# Mutating a minibinder against a Tad2 family protein

The target is a Thoeris anti-defense Tad2 family protein from Bacillota, possibly a single domain of it. Its site combines loops, short stretches of strand and part of a helix, with hydrophobic and charged side chains close together.

Target sequence: MNFGQALEEVKKGKAMRLPKWGKDVTVRAQFPDEHSKMTAPYLYVESRFGRVPWKETMIELFAENWEVAE

Starting binder, 92 residues: SFEEKTRAVKRSLLRIFRLVLRAPGDTGEIRRKVRELVALLREMAKSPDFDDAYASVLELLQRFLAHPNLSAEKQQRYMVQSPARMGVNENQ

Backbone model:
């Protein structure tokens, strides 16, 4: 699926990834809540190396082989 | 070979990741290692085996170098997720 299709699933609470990424690597959404000072949702990478706000690349945004993960 | 260079890339990504976590103030050393890795990736880009995972890492590292005054937190945003894209094995 393309990035837009994968993003819709991520907004529902799922994760997305590209097949060539490490198997533990996903992108998820964080939404603002009462415990957060964030004013807008953001995407973050979760992996064995840690959890950080996603630094996307143009190559990835235009990829058409996104997969949805739980 | 391309495979040997890939192993060198993965080792360097892990070394940079560890350096950013343990000594984020050593920005000169971190940036020197990143520049060396960018040079290696650019050489590898001449190969048909250089796929989008390698290209996305190269883009991230070049963006890192374009920002000379990153805080420790911002350095981590690049260096935590760079090895993730390459499938770096933590057993290495």
């Amino acid at each position: 699926m393309n990035f837009g299709q994968a993003l819709e699933e991520v907004k529902k609470g799922k994760a997305m990834r590209l097949p060539k990424w490490g198997k533990d690597v996903t992108v998820r959404a964080q939404f603002p809540d009462e415990h957060s000072k964030m004013t807008a949702p953001y995407l973050y990478v979760e992996s064995r190396f840690g959890r950080v706000p996603w630094k996307e690349t143009m190559i990835e945004l235009f990829a058409e082989n996104w997969e949805v993960a739980e | 070979s391309f495979e040997e260079k890939t192993r060198a890339v993965k080792r360097s990504l892990l070394r940079i990741f560890r350096l950013v976590l343990r000594a984020p103030g050593d920005t000169g050393e971190i940036r020197r290692k990143v520049r060396e890795l960018v040079a290696l990736l650019r050489e590898m880009a001449k190969s048909p085996d250089f796929d989008d995972a390698y290209a996305s890492v190269l883009e991230l590292l070049q963006r890192f170098l374009a920002h000379p005054n990153l805080s420790a937190e911002k350095q981590q945003r690049y260096m935590v997720q760079s090895p993730a894209r390459m499938g770096v094995n933590e057993n290495q």

Nothing here has been tested at the bench: all structures and binding effects are computed predictions. Each variant is compared with the parent sequence, meaning the best design so far.

## 1. D51R and S56A

Problem: Is the D51R, S56A variant predicted to bind more tightly or more loosely than the parent sequence?

Solution: More loosely. The binder's loop residue D51 forms a salt bridge with target K20, while S56 in helix 3 rests against target T57 and E60. The variant has no reliable pose. Arginine could repel K20 and alanine removes a hydroxyl, but their effects cannot be separated.

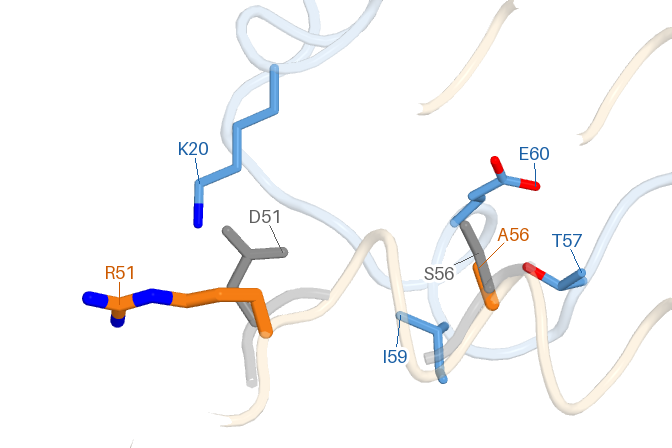
D51R and S56A near target K20, T57, I59 and E60, with old side chains gray, new ones orange and target residues blue. In every panel, a dashed line is a polar contact in that particular model; the text follows the consensus of the predictions, so the two can differ.

## 2. Q81D

Problem: How is Q81D predicted to fare against the parent sequence?

Solution: It fares worse. Q81, in binder helix 4, touches target V45, V52, W54 and K55 and hydrogen-bonds to the backbone of P53 and K55. Aspartate yields no dependable pose, perhaps because it buries a charge and cannot donate hydrogen bonds.

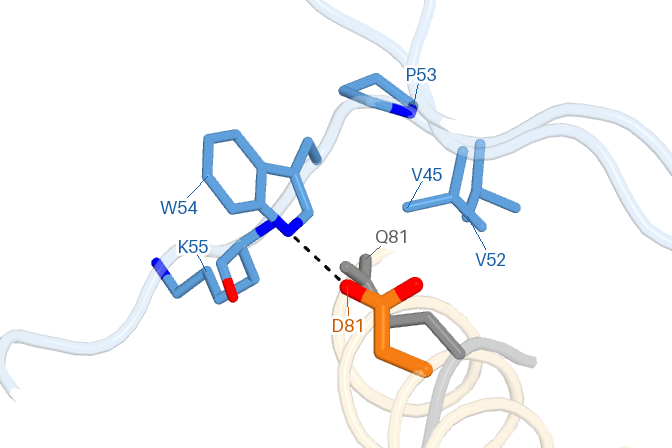
Q81D beside target V45 and V52 through K55.

## 3. R85H

Problem: What is the predicted consequence of R85H for binding?

Solution: Reduced binding. From binder helix 4, R85 lies against target W21, hydrogen-bonds to the K55 backbone and forms a salt bridge with E60. The variant cannot be placed with confidence. Histidine, shorter and mostly neutral, probably cannot serve the same partners.

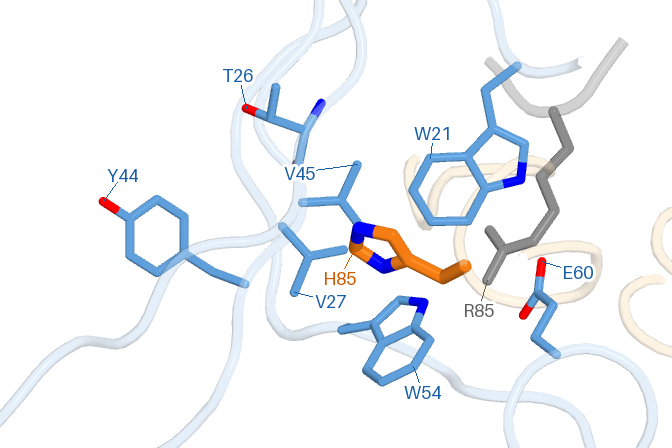
R85H, overlaid on the parent's pose, near target W21, W54 and E60.

## 4. E59A and N89H

Problem: Is the binder predicted to be worse after E59A and N89H?

Solution: Yes, it is. E59, in binder helix 3, leans on target T57 and hydrogen-bonds to the M58 backbone, whereas the binder's loop residue N89 only grazes target R48. No clear pose emerges. Shortening E59 may remove more contact, but this pair cannot assign the blame.

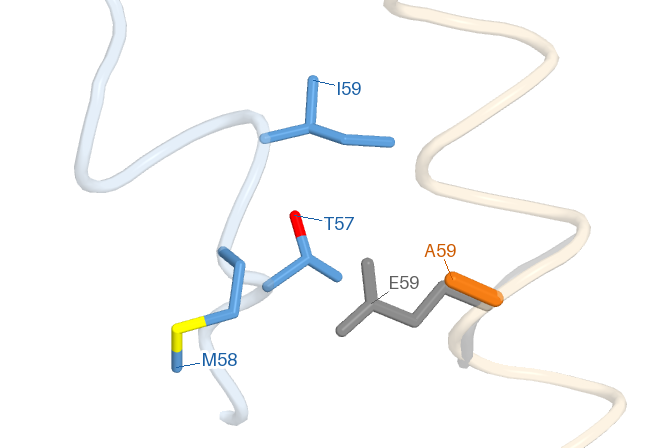
E59A beside target T57, M58 and I59.

## 5. E90D

Problem: Were the binder to carry E90D, how would its predicted binding compare?

Solution: Likely worse than the parent sequence. The binder's loop residue E90 only brushes target R48, yet the variant's placement is uncertain. Aspartate keeps the charge with less reach, and so faint a contact does not explain the result.

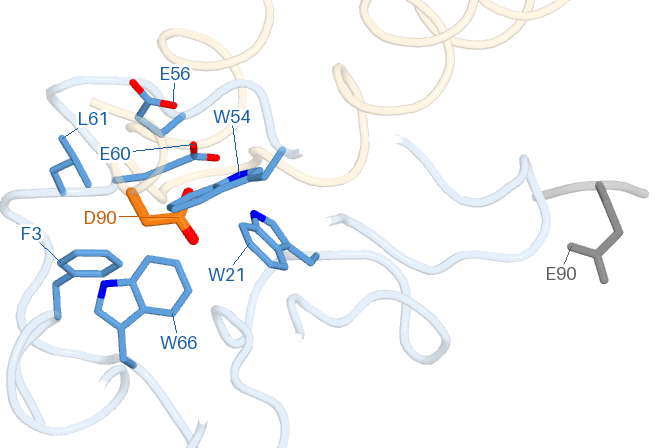
E90D, overlaid on the parent's pose, with target W21, W54, E56 and E60.

## 6. A55M

Problem: Would A55M improve predicted binding?

Solution: Probably not; it looks worse. A55, in binder helix 3, sits at the edge of contact with target I59. Methionine gives no trustworthy pose. It may be too bulky here, though the contacts do not establish that.

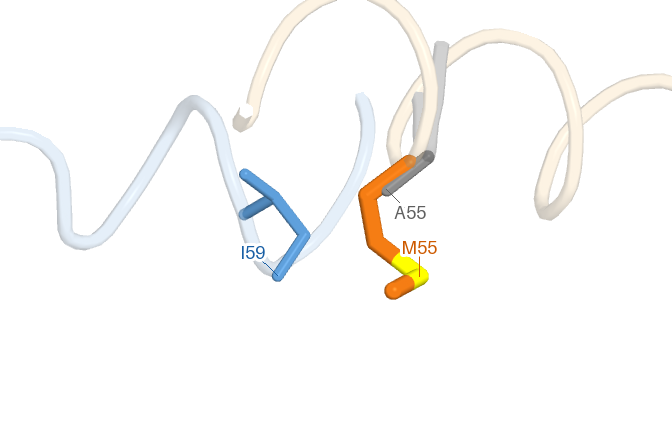
A55M next to target I59.

## 7. Q81W

Problem: Is Q81W a tighter or a looser binder in the prediction?

Solution: Looser, with no settled pose. Tryptophan replaces the binder amide that bonds to the target backbone at P53 and K55. Its large ring probably fits poorly among target V45, V52 and W54 and cannot reproduce that bonding.

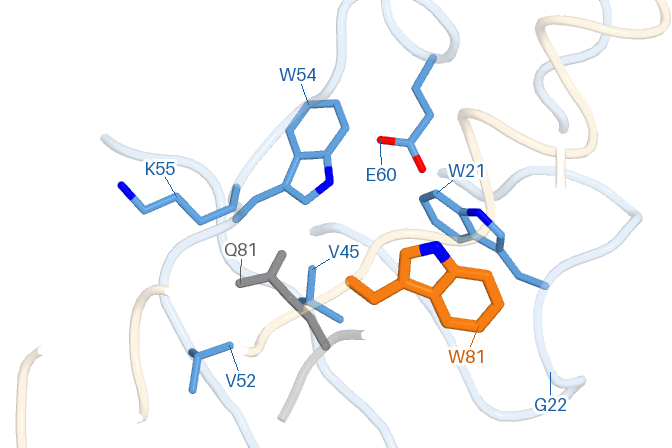
Q81W, overlaid on the parent's pose, among target V45, V52, W54 and K55.

## 8. Q81N

Problem: How does Q81N fare in the prediction?

Solution: It fares better and becomes the parent sequence. Binder N81 keeps the hydrogen bonds to the target's P53 and K55 backbone and still touches W54 and K55, but leaves V45 and V52. Elsewhere, binder S56 gains a hydrogen bond to target T57, and binder E59 loses its bond to M58. Since similarly sized aspartate does worse, the position seems to favor a compact, neutral amide.

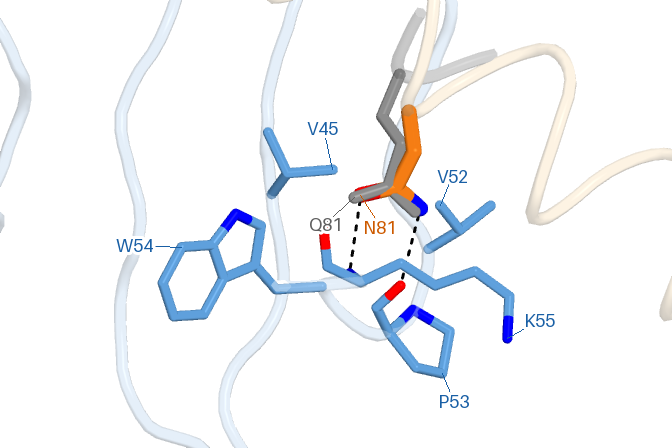
Q81N beside target V45 and V52 through K55.

## 9. R77F and N81W

Problem: What do R77F and N81W together mean for predicted binding?

Solution: Greatly reduced binding. In binder helix 4, R77 rests on target P53 and N81 bonds to the target backbone. The variant has no credible pose. Tryptophan at 81 is already unfavorable alone, so this says little about phenylalanine at 77.

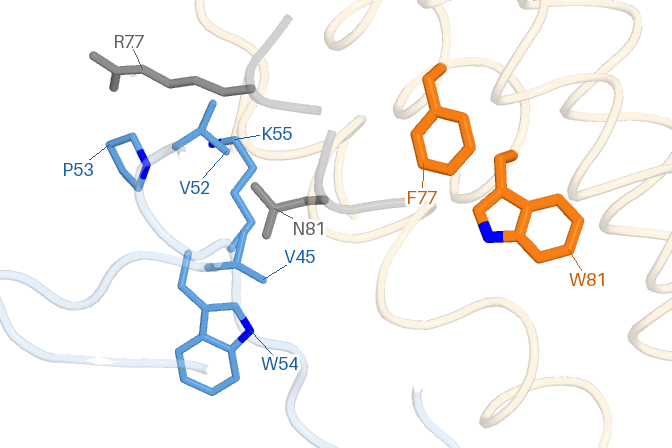
R77F and N81W, overlaid on the parent's pose, near target V52 through K55.

## 10. F17L and R85E

Problem: Do F17L and R85E make a worse binder in the prediction?

Solution: Yes, far worse, and its position is unresolved. F17, in binder helix 1, meets target F49, and leucine removes that aromatic pairing. R85E turns the binder's salt bridge with target E60 into a potential repulsion. Either mutation could contribute.

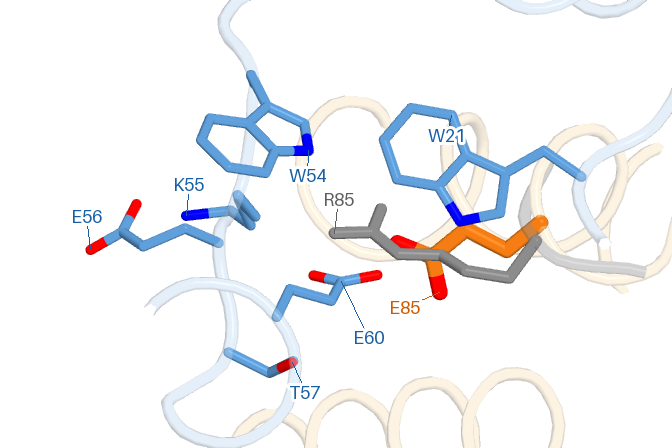
R85E, overlaid on the parent's pose, near target W21, K55 and E60.

## 11. F17Y

Problem: With F17Y, how would the binder be expected to fare?

Solution: Likely worse than the parent sequence. Binder Y17 still contacts target F49, but the salt bridge between binder D51 and target K20 disappears. The added hydroxyl may shift the fit, though the contacts do not show how.

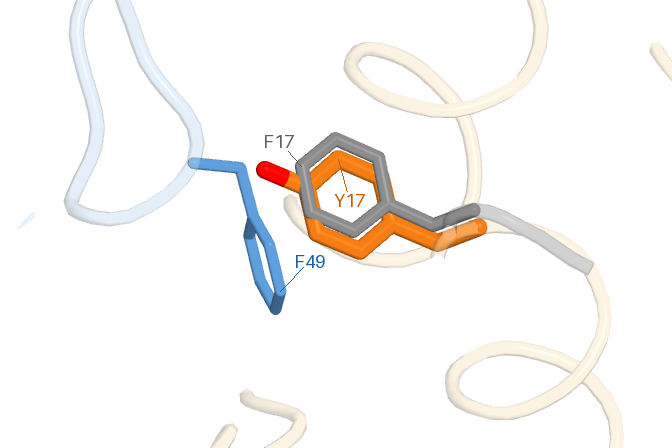
F17Y against target F49.

## 12. L40F

Problem: Would L40F make the binder better in the prediction?

Solution: Probably not; it looks far worse. L40, in binder helix 2, has no consistent contact with the target, yet the variant lacks a reliable pose. Interface contacts cannot explain this; the larger ring may disturb the binder's own fold.

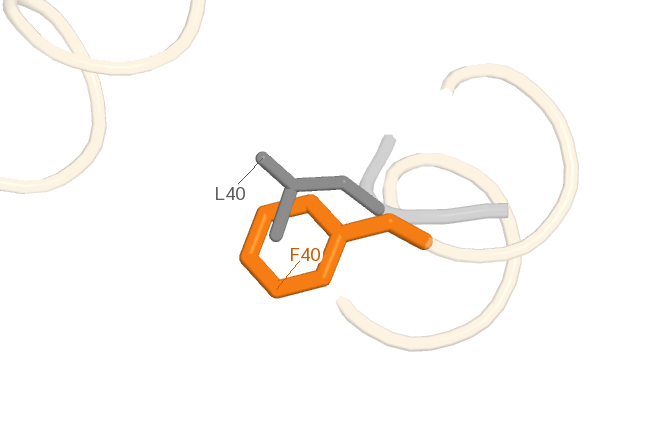
L40F, overlaid on the parent's pose, with no target residue near enough to draw.

## 13. R85L

Problem: Does R85L tighten or loosen predicted binding?

Solution: It loosens it greatly, leaving the pose in doubt. Leucine could offer target W21 a hydrophobic surface, but cannot bond to the K55 backbone or pair with E60. Together with R85H, this suggests that binder position 85 needs arginine's reach and charge.

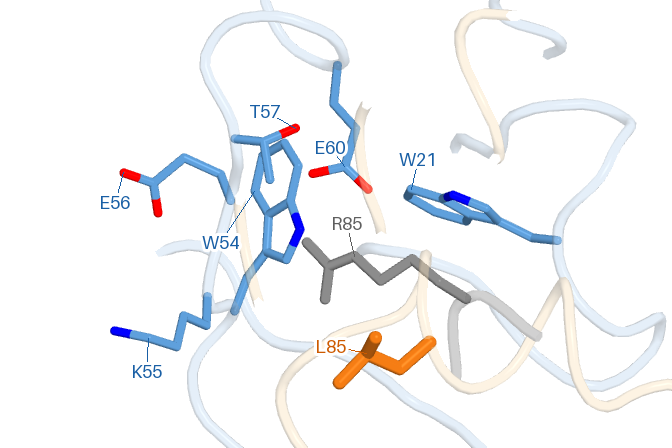
R85L near target W21, K55 and E60.

## 14. E59A

Problem: How is E59A alone predicted to fare?

Solution: It fares far worse, with no dependable pose. In this parent sequence, binder E59 touches target T57 but no longer bonds to M58, so that hydrogen bond cannot be the explanation. The longer side chain may matter for covering T57 or supporting binder helix 3.

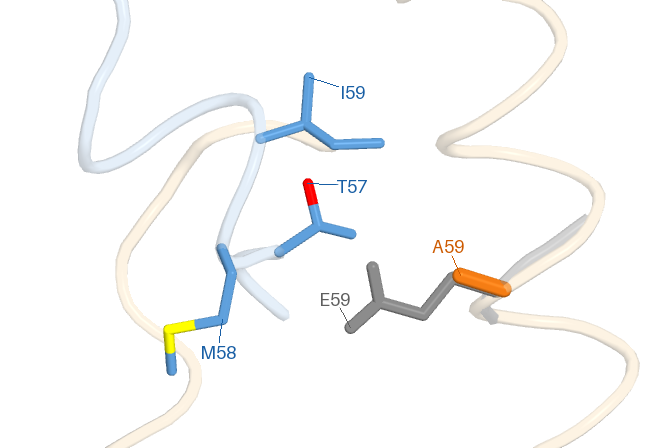
E59A, overlaid on the parent's pose, beside target T57, M58 and I59.

## 15. L14A

Problem: What is the computed effect of L14A on binding?

Solution: Sharply reduced binding, with no clear placement. L14, in binder helix 1, only skims target F49, which hardly explains so large a drop. Alanine may leave a cavity among the binder's hydrophobic side chains.

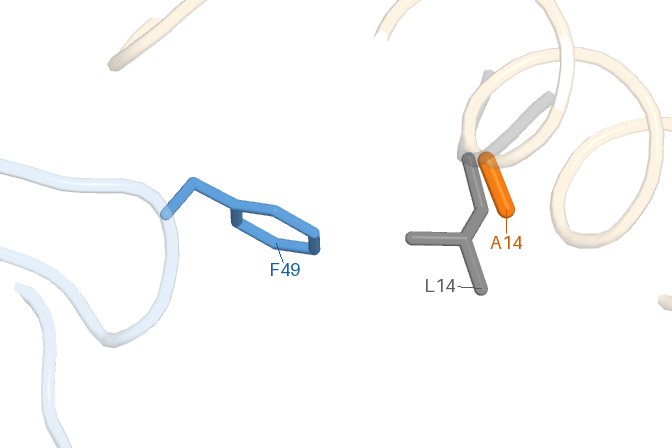
L14A, overlaid on the parent's pose, near target F49.

## 16. R77H

Problem: Is the binder predicted to be worse after R77H?

Solution: No, it is predicted to bind better and becomes the parent sequence. Binder R77 touches only target P53, whereas H77 touches both V52 and P53. A compact, mostly neutral ring plausibly suits this nonpolar stretch of strand better than a long, charged chain.

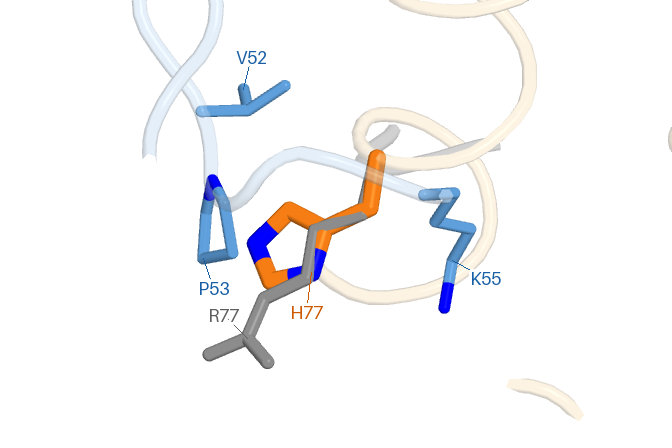
R77H beside target V52, P53 and K55.

## 17. A53N and P83M

Problem: Were the binder to carry A53N and P83M, how would its predicted binding compare?

Solution: Likely far better, and both mutations are kept. In binder helix 3, A53 hardly reaches target K20, while N53 hydrogen-bonds to its backbone. In helix 4, M83 touches target F49 as P83 does; methionine may mold to the ring better and make a more regular helix.

Elsewhere, binder N89 settles against target R48, and binder E90 forms a salt bridge with it. Binder D51 loses its packing with target K20 but keeps the salt bridge, binder V80 leaves target G50, and binder A84 loses its backbone hydrogen bond to target G22. Neither mutation is tested alone, so the credit belongs to the pair.

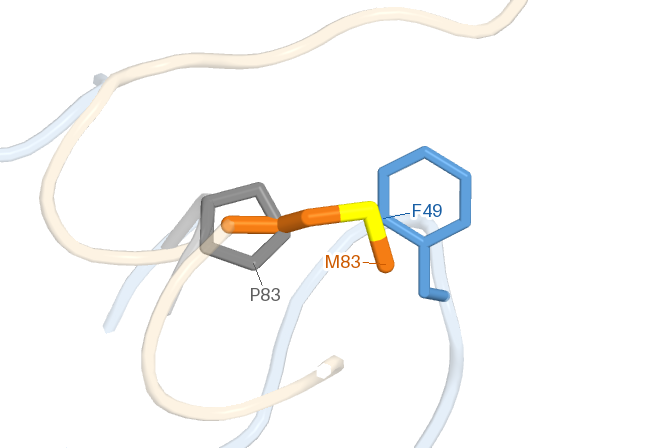
P83M against target F49.

## The best design

The best design carries A53N, R77H, Q81N and P83M. It is predicted to bind far better than the start, with a confidently modelled interface.

Final sequence: SFEEKTRAVKRSLLRIFRLVLRAPGDTGEIRRKVRELVALLREMAKSPDFDDNYASVLELLQRFLAHPNLSAEKQQHYMVNSMARMGVNENQ

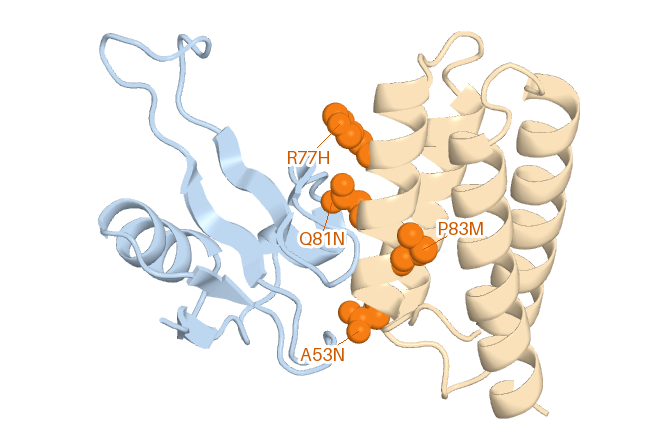
The final complex, with the target pale blue, the binder pale orange and side chains that differ from the start as orange spheres.

## What this target wants

The predictions favor polar side chains that meet the target's exposed backbone. Binder position 81 does best with asparagine, bonding to target P53 and K55. Position 85 favors arginine, which reaches the target's K55 backbone and E60. Binder N53 and R63 bond to the target backbone at K20 and E56, though neither is tested alone.

They also favor nonpolar cover for target F49, supplied by binder L14, F17, V80, M83 and V88, and histidine at binder position 77 against target V52 and P53. Binder S56, E59 and L60 surround target T57, and the acidic binder residues D51 and E90 pair with target K20 and R48.

The predictions disfavor aspartate or tryptophan at binder position 81, the tested replacements of R85, and shortening L14, E59 or E90. Added bulk in the binder through F17Y, L40F or A55M is also unfavorable, so even positions with little or no target contact call for care.